# Fitting a helical minibinder to a bacterial lipoprotein

A leucine juts from a helix of the target, a lipoprotein from Pseudomonadota, offering a greasy foothold on a surface edged with arginines. Two helices of a 72-residue minibinder lie against it.

Target sequence: MSPWKLAATIPLLCALSLASCARDDPEAALQAAAERLQASLESKQTSALMELLHADFQAQRQYDREWARRTAALMFLRHRNVKVIALTQRSWIDPTYPDRGHTEAQLALTGAEALIPQQAGHYQIRLQWRREGNDWQLAQLEWD

Starting binder: SLLERLFEEMMAVMDDYVAKVQALKKAAGGDKKKQAEAEKKIDKLYAEYEPSFKLYYNLILQEERRQAEANQ

Computed backbone of the complex, before any changes:
Amino acid sequence: MSPWKLAATIPLLCALSLASCARDDPEAALQAAAERLQASLESKQTSALMELLHADFQAQRQYDREWARRTAALMFLRHRNVKVIALTQRSWIDPTYPDRGHTEAQLALTGAEALIPQQAGHYQIRLQWRREGNDWQLAQLEWD
Amino acid sequence: SLLERLFEEMMAVMDDYVAKVQALKKAAGGDKKKQAEAEKKIDKLYAEYEPSFKLYYNLILQEERRQAEANQ
Repeated sequence: MSPWKLAATIPLLCALSLASCARDDPEAALQAAAERLQASLESKQTSALMELLHADFQAQRQYDREWARRTAALMFLRHRNVKVIALTQRSWIDPTYPDRGHTEAQLALTGAEALIPQQAGHYQIRLQWRREGNDWQLAQLEWD
Repeated sequence: SLLERLFEEMMAVMDDYVAKVQALKKAAGGDKKKQAEAEKKIDKLYAEYEPSFKLYYNLILQEERRQAEANQ
């Protein structure tokens, strides 16, 4: 029996491990980006939030990254605890443009009620993401 | 500008508070007794920072109002 057959099985196992490490799932990465966005808000981590925003980020087609930074900072000051509740949420990759992603969600934001109890933070949210390399960055935010 | 300075100073104070909260939560881990003890420390920590949060919140809103009125 050839001892060289044992040597060949080790490189094959290493190759399988490399292939496993090289597997990317763009839809899972998109969902992970949405989860990191929520976590940055709930943990009040402004730098983490800003890292998720695309350089061309716009909210309601008129507000930029600096608006987002200032608005988040004021929310963090105003509310001791921020909790984002997604009543519905789905994310998907654009069927025509694979470097674009979408998230639609209905959100309830608790903690904001302490100042205006009749105005529950309840939002229909639409996000557009853009893939830059292996990362998804938020390029558009719209709400109703 | 004054508004930019107020935001930068406020965010530095907020980042300091958040880092201390995260450290207390990390030190508690998954133990529910330690988590309850950490929450009491966080309550005390928040009370320590809250006057600064209220000060910056009011100063920022006042300066935003002043700038808006100056641009009319």

That leucine is the target's Leu77, which forms a nonpolar patch with Ala73, Leu74 and Phe76. Each candidate below makes one substitution in the incumbent, the best binder so far. All structures and changes in binding are computational predictions rather than experimental observations.

## I42W

Ile42, on the binder's second helix, grazes the target's Arg80. With tryptophan there, the candidate underperforms badly in silico. It has no reliable bound arrangement, perhaps because the bulky ring is hard to accommodate.

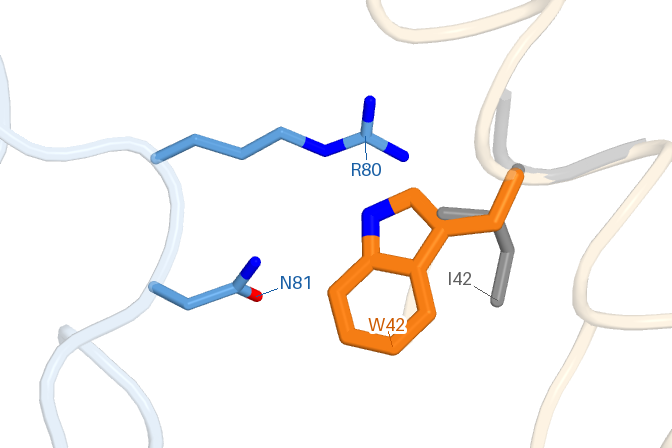
I42W laid onto the incumbent's pose near target Arg80 and Asn81, with the old side chain gray, the new one orange and target residues blue. Each close-up shows one of several predicted models, with close polar atoms joined by dashes; the description keeps to bonds found in a majority of the models.

## Y46E

A turn along, the binder's Tyr46 rests against target Arg80. When it becomes glutamate, the modelled interface deteriorates sharply. The binder cannot be placed with confidence, suggesting that an opposite charge is no replacement for a ring lying against arginine.

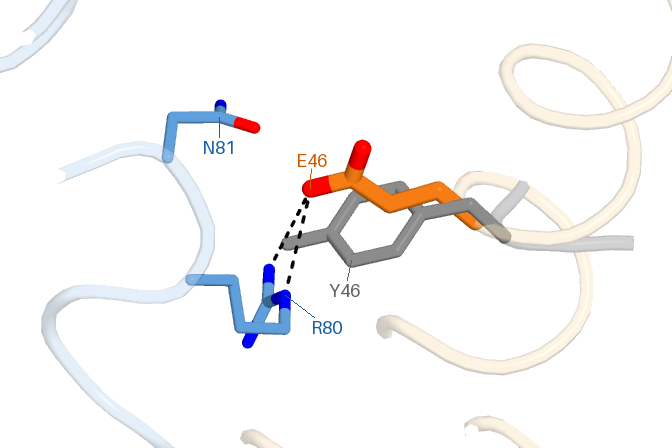
Y46E with target Arg80 and Asn81.

## Y46Q

Glutamine, polar but neutral, replaces the same tyrosine beside target Arg80. This candidate falls far behind in silico, and its docking is uncertain. Since no charge is added, the missing ring is the likelier cause.

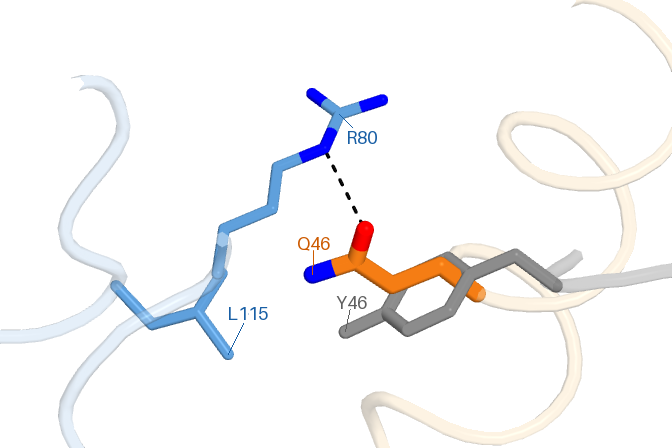
Y46Q with target Arg80 and Leu115.

## Y46S

Serine puts a small hydroxyl side chain where Tyr46 meets target Arg80. The candidate heavily underperforms in silico, so the starting design remains the incumbent. Again no dependable pose emerges, and together these substitutions suggest that tyrosine's broad aromatic face matters.

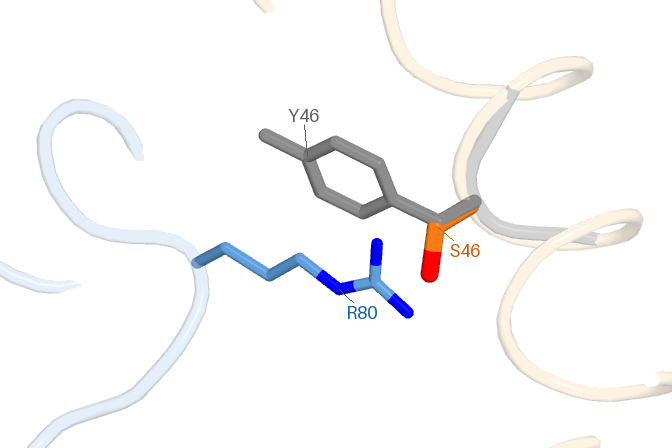
Y46S laid onto the incumbent's pose, with target Arg80.

## M11I

On the binder's first helix, Met11 lies against target Arg69 and Ala73. With isoleucine in its place, the modelled interface improves greatly, and this candidate becomes the incumbent. Ile11 keeps both neighbours and adds target Thr46. Its stiffer, branched shape probably fits this spot while still supplying enough bulk to fill it.

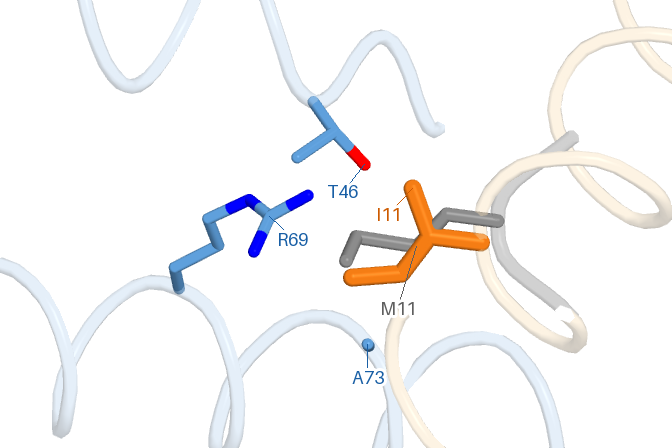
M11I with target Thr46, Arg69 and Ala73.

## E48K

Lysine reverses the charge of Glu48, a second-helix residue with no lasting target contact. The modelled interface is essentially unchanged, and the substitution is set aside. Lysine finds no partner either, which probably explains the indifference.

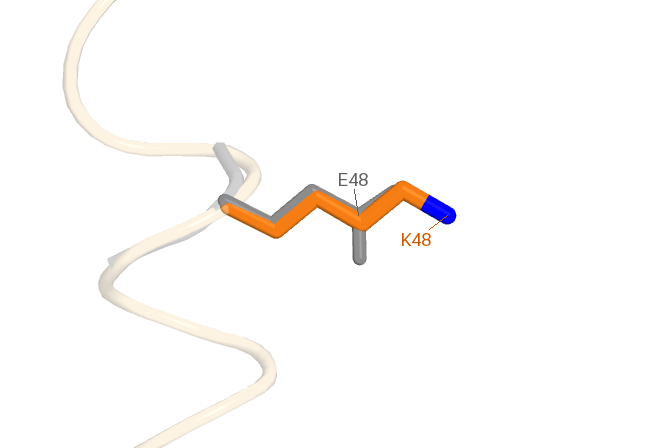
E48K, with no target residue near enough to draw.

## L24F

The binder's Leu24, which sits clear of the target on the first helix, becomes phenylalanine. In silico the candidate roughly ties with the incumbent, which stays. The larger ring also remains outside the interface.

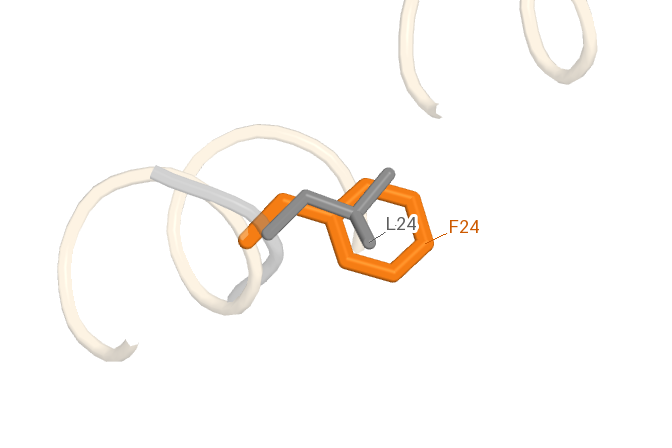
L24F, with no target residue within drawing range.

## E50L

Glu50 on the second helix has no regular partner on the target. Swapping it for leucine leaves the modelled interface about as good as before, and glutamate is retained. Leu50 brushes target Leu115, apparently too lightly to matter.

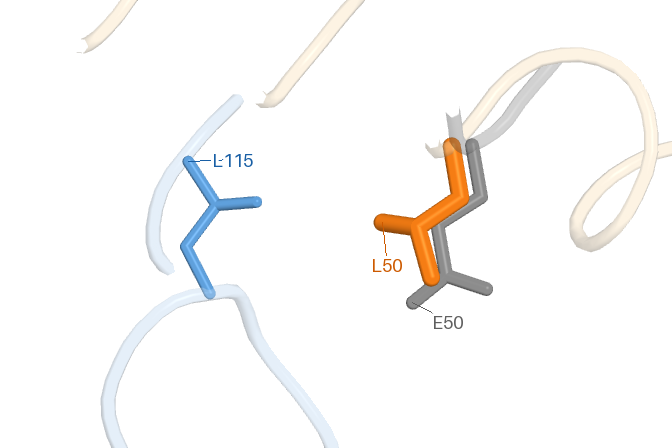
E50L with target Leu115.

## D43V

The binder's Asp43 forms a salt bridge with target Arg80. A candidate carrying valine here underperforms in silico. Val43 only skims the arginine and cannot pair with its charge, so the lost bridge is the likely cost.

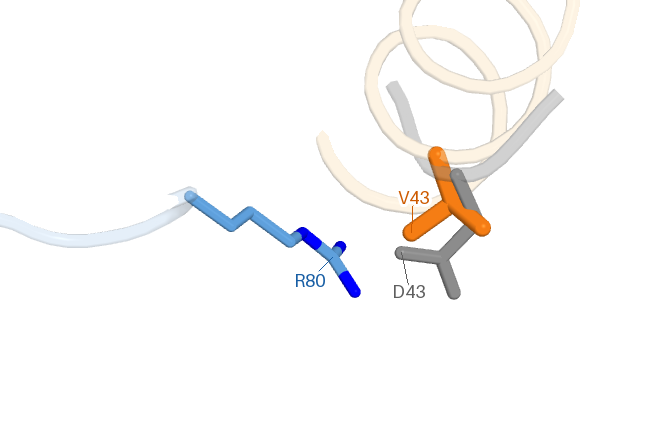
D43V with target Arg80.

## K54Y

Tyrosine replaces the binder's Lys54, which makes no sustained contact with the target. The modelled interface deteriorates. Tyr54 does not engage the target either, so the contacts leave this result unexplained.

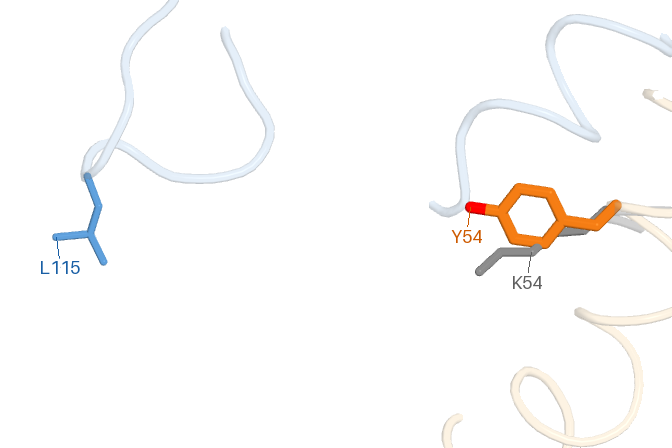
K54Y with target Leu115.

## V18R

Val18, on the first helix, leans on Lys44 in a target loop. Changing it to arginine makes the candidate underperform by a wide margin in silico. Arg18 still touches Lys44 but brings positive charges together, and the binder's Glu8 loses its salt bridge to target Arg69. Repulsion may be nudging the helix out of position.

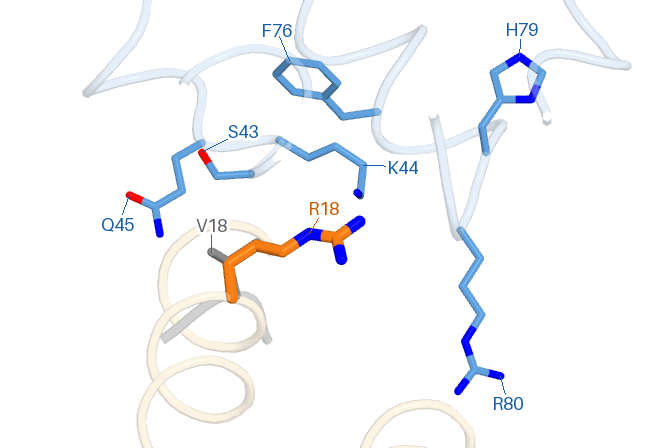
V18R with target Ser43, Lys44, Gln45, Phe76, His79 and Arg80.

## Y57W

The binder's Tyr57 covers target Leu74, Leu77 and Arg78, and hydrogen-bonds to that arginine. With tryptophan, the modelled interface deteriorates severely. Trp57 touches the same residues, but the hydrogen bond is gone. That loss, or a poorer fit of the larger ring, could be responsible.

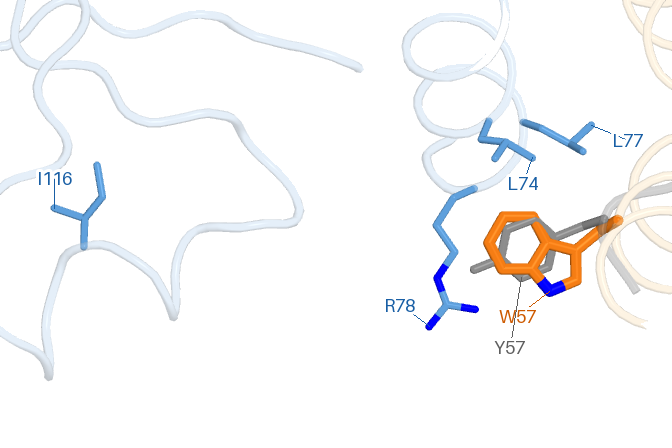
Y57W with target Leu74, Leu77, Arg78 and Ile116.

## I11V

Valine trims one carbon from the binder's Ile11, which nestles among target Thr46, Arg69 and Ala73. The candidate greatly underperforms in silico and yields no trustworthy bound pose. Valine is branched too, so branching alone seems insufficient without isoleucine's extra reach.

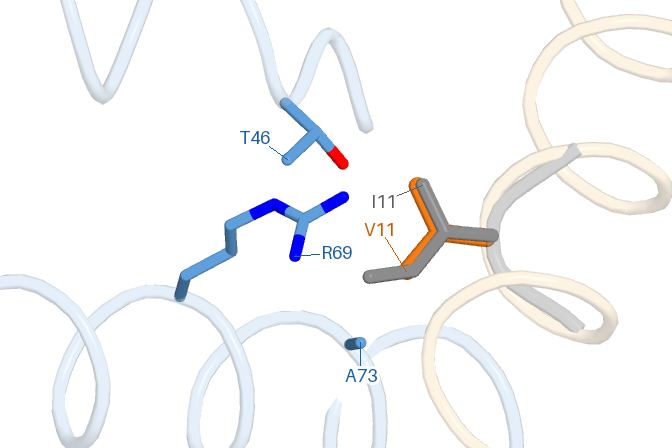
I11V laid onto the incumbent's pose, with target Thr46, Arg69 and Ala73.

## F53W

Phe53 on the second helix presses against target Leu77 and here becomes tryptophan. A steep deterioration of the modelled interface follows. The binder's placement turns uncertain, possibly because a double ring overfills the space beside the leucine.

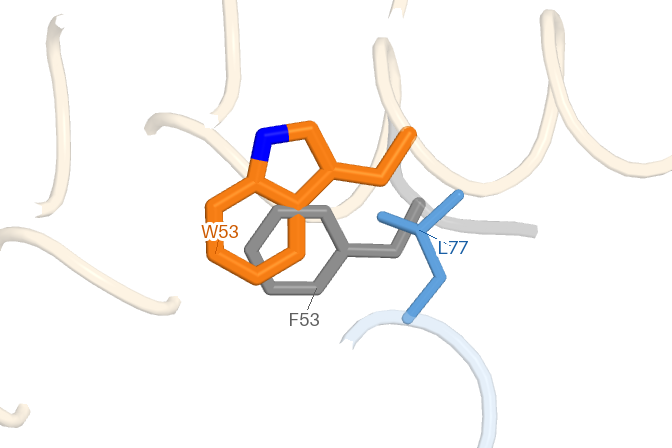
F53W with target Leu77.

## F7V

In the incumbent, Phe7 spans target Arg70 and Leu74. Substituting valine gives a candidate that underperforms drastically in silico. Val7 keeps Arg70 but no longer reaches Leu74. Elsewhere, binder Met14 meets target Lys44 and binder Glu64 pairs with target Arg70, while the bridge from binder Glu8 to target Arg69 disappears. The gains apparently cannot offset the losses.

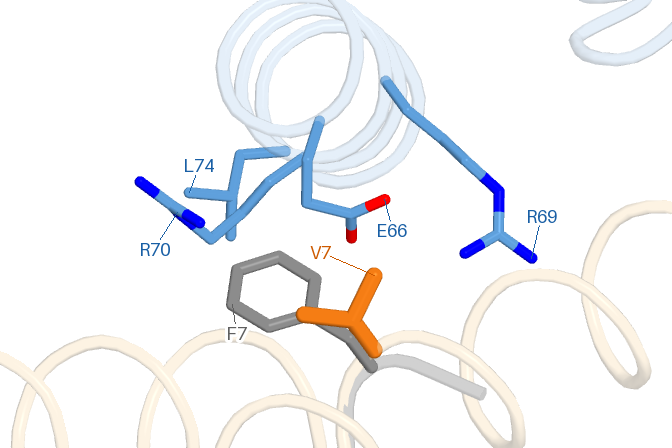
F7V with target Glu66, Arg69, Arg70 and Leu74.

## E4D

Near the start of the first helix, Glu4 makes only glancing contact with target Arg70. With the shorter aspartate, the candidate outperforms the incumbent in silico, and E4D is carried forward alongside M11I. Asp4 forms a salt bridge with Arg70. The charge is the same, so the benefit probably comes from holding it in a better position.

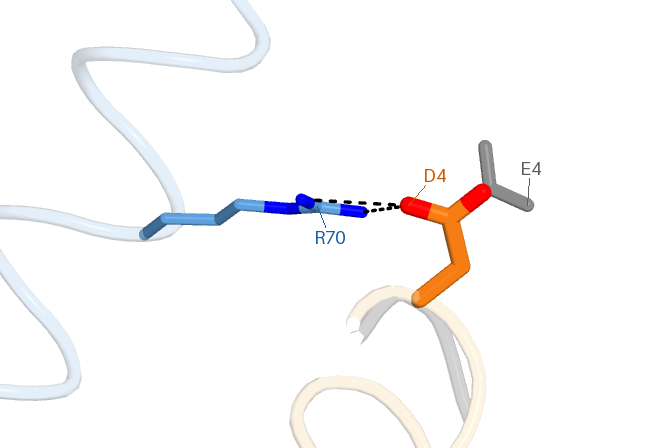
E4D with target Arg70.

## L55K

Leu55, on the second helix and out of contact with the target, becomes lysine. The modelled interface holds steady, and the incumbent stands. Lys55 is likewise unengaged, so its charge presumably has little to act on.

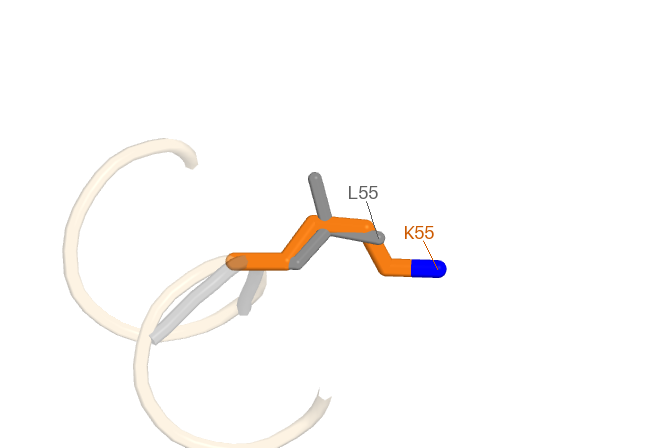
L55K, with no target residue close enough to show.

## L24F

Phenylalanine again replaces the binder's Leu24, still away from the target, this time in a design carrying Asp4. The candidate performs about level in silico and is not kept. As before, the ring makes no stable contact across the interface.

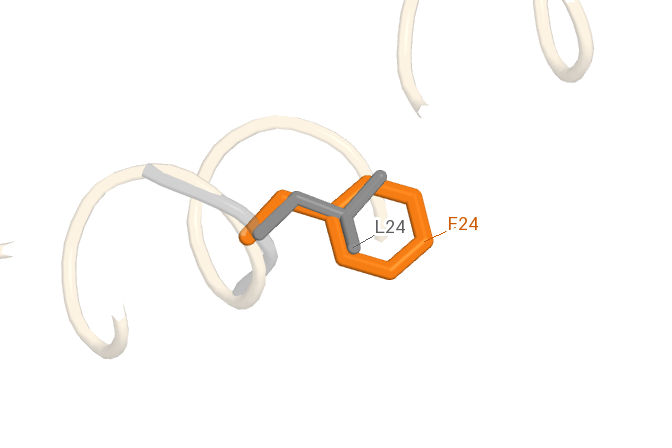
L24F, with no target residue near enough to appear.

## M10G

The binder's Met10 lies over target Ala73 and Leu77, and glycine removes its side chain altogether. The modelled interface improves, making this candidate the incumbent. Gly10 scarcely reaches Leu77, while binder Met14 gains contact with target Lys44. Glycine usually costs both packing and helix stability, so the contacts explain this only partly; the freed space may let the helix settle differently.

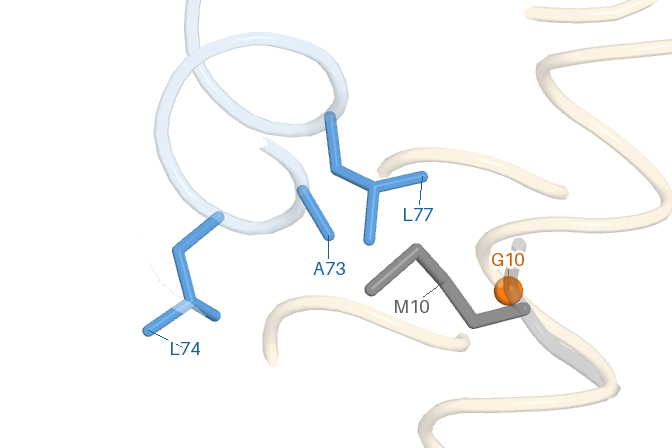
M10G with target Ala73, Leu74 and Leu77.

## E4D, M10G and M11I together

The best design of the series carries these three substitutions, all on the first helix. It far outperforms the starting binder in silico, and its interface is predicted with confidence.

Final binder: SLLDRLFEEGIAVMDDYVAKVQALKKAAGGDKKKQAEAEKKIDKLYAEYEPSFKLYYNLILQEERRQAEANQ

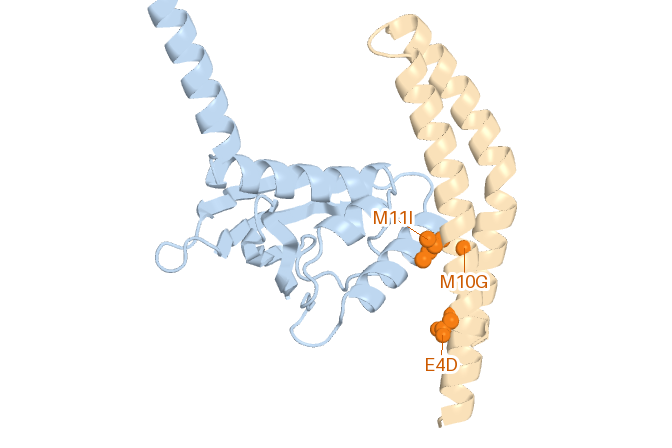
The final complex, with the target pale blue, the binder pale orange and the E4D, M10G and M11I positions as orange spheres.

## What this target wants from a binder

The predictions favor closely sized side chains over the target's nonpolar patch. On the binder's first helix, that means the Phe7 ring reaching target Arg70 and Leu74, and Ile11 against Thr46, Arg69 and Ala73, where it is preferred to both methionine and valine. Next door at position 10, glycine is preferred to methionine. On the second helix, Phe53 and Tyr57 meet target Leu77. Binder Met14 and Ile60 add hydrophobic cover, though neither is varied here.

Around that patch, the predictions favor acids positioned to meet the target's arginines: binder Asp4 with Arg70, Glu8 with Arg69 (despite the target's nearby Glu66), and Asp43 with Arg80. Arg80 also appears to need the ring of binder Tyr46, which none of the polar alternatives tried can replace.

In the binder, the predictions argue against tryptophan at 42, 53 or 57, valine at 7, 11 or 43, and a positive charge at 18, where valine sits beside target Lys44. Tyrosine at 54 is also disfavored, for unclear reasons. The substitutions tried at 24, 48, 50 and 55, at or beyond the edge of the interface, make little computed difference.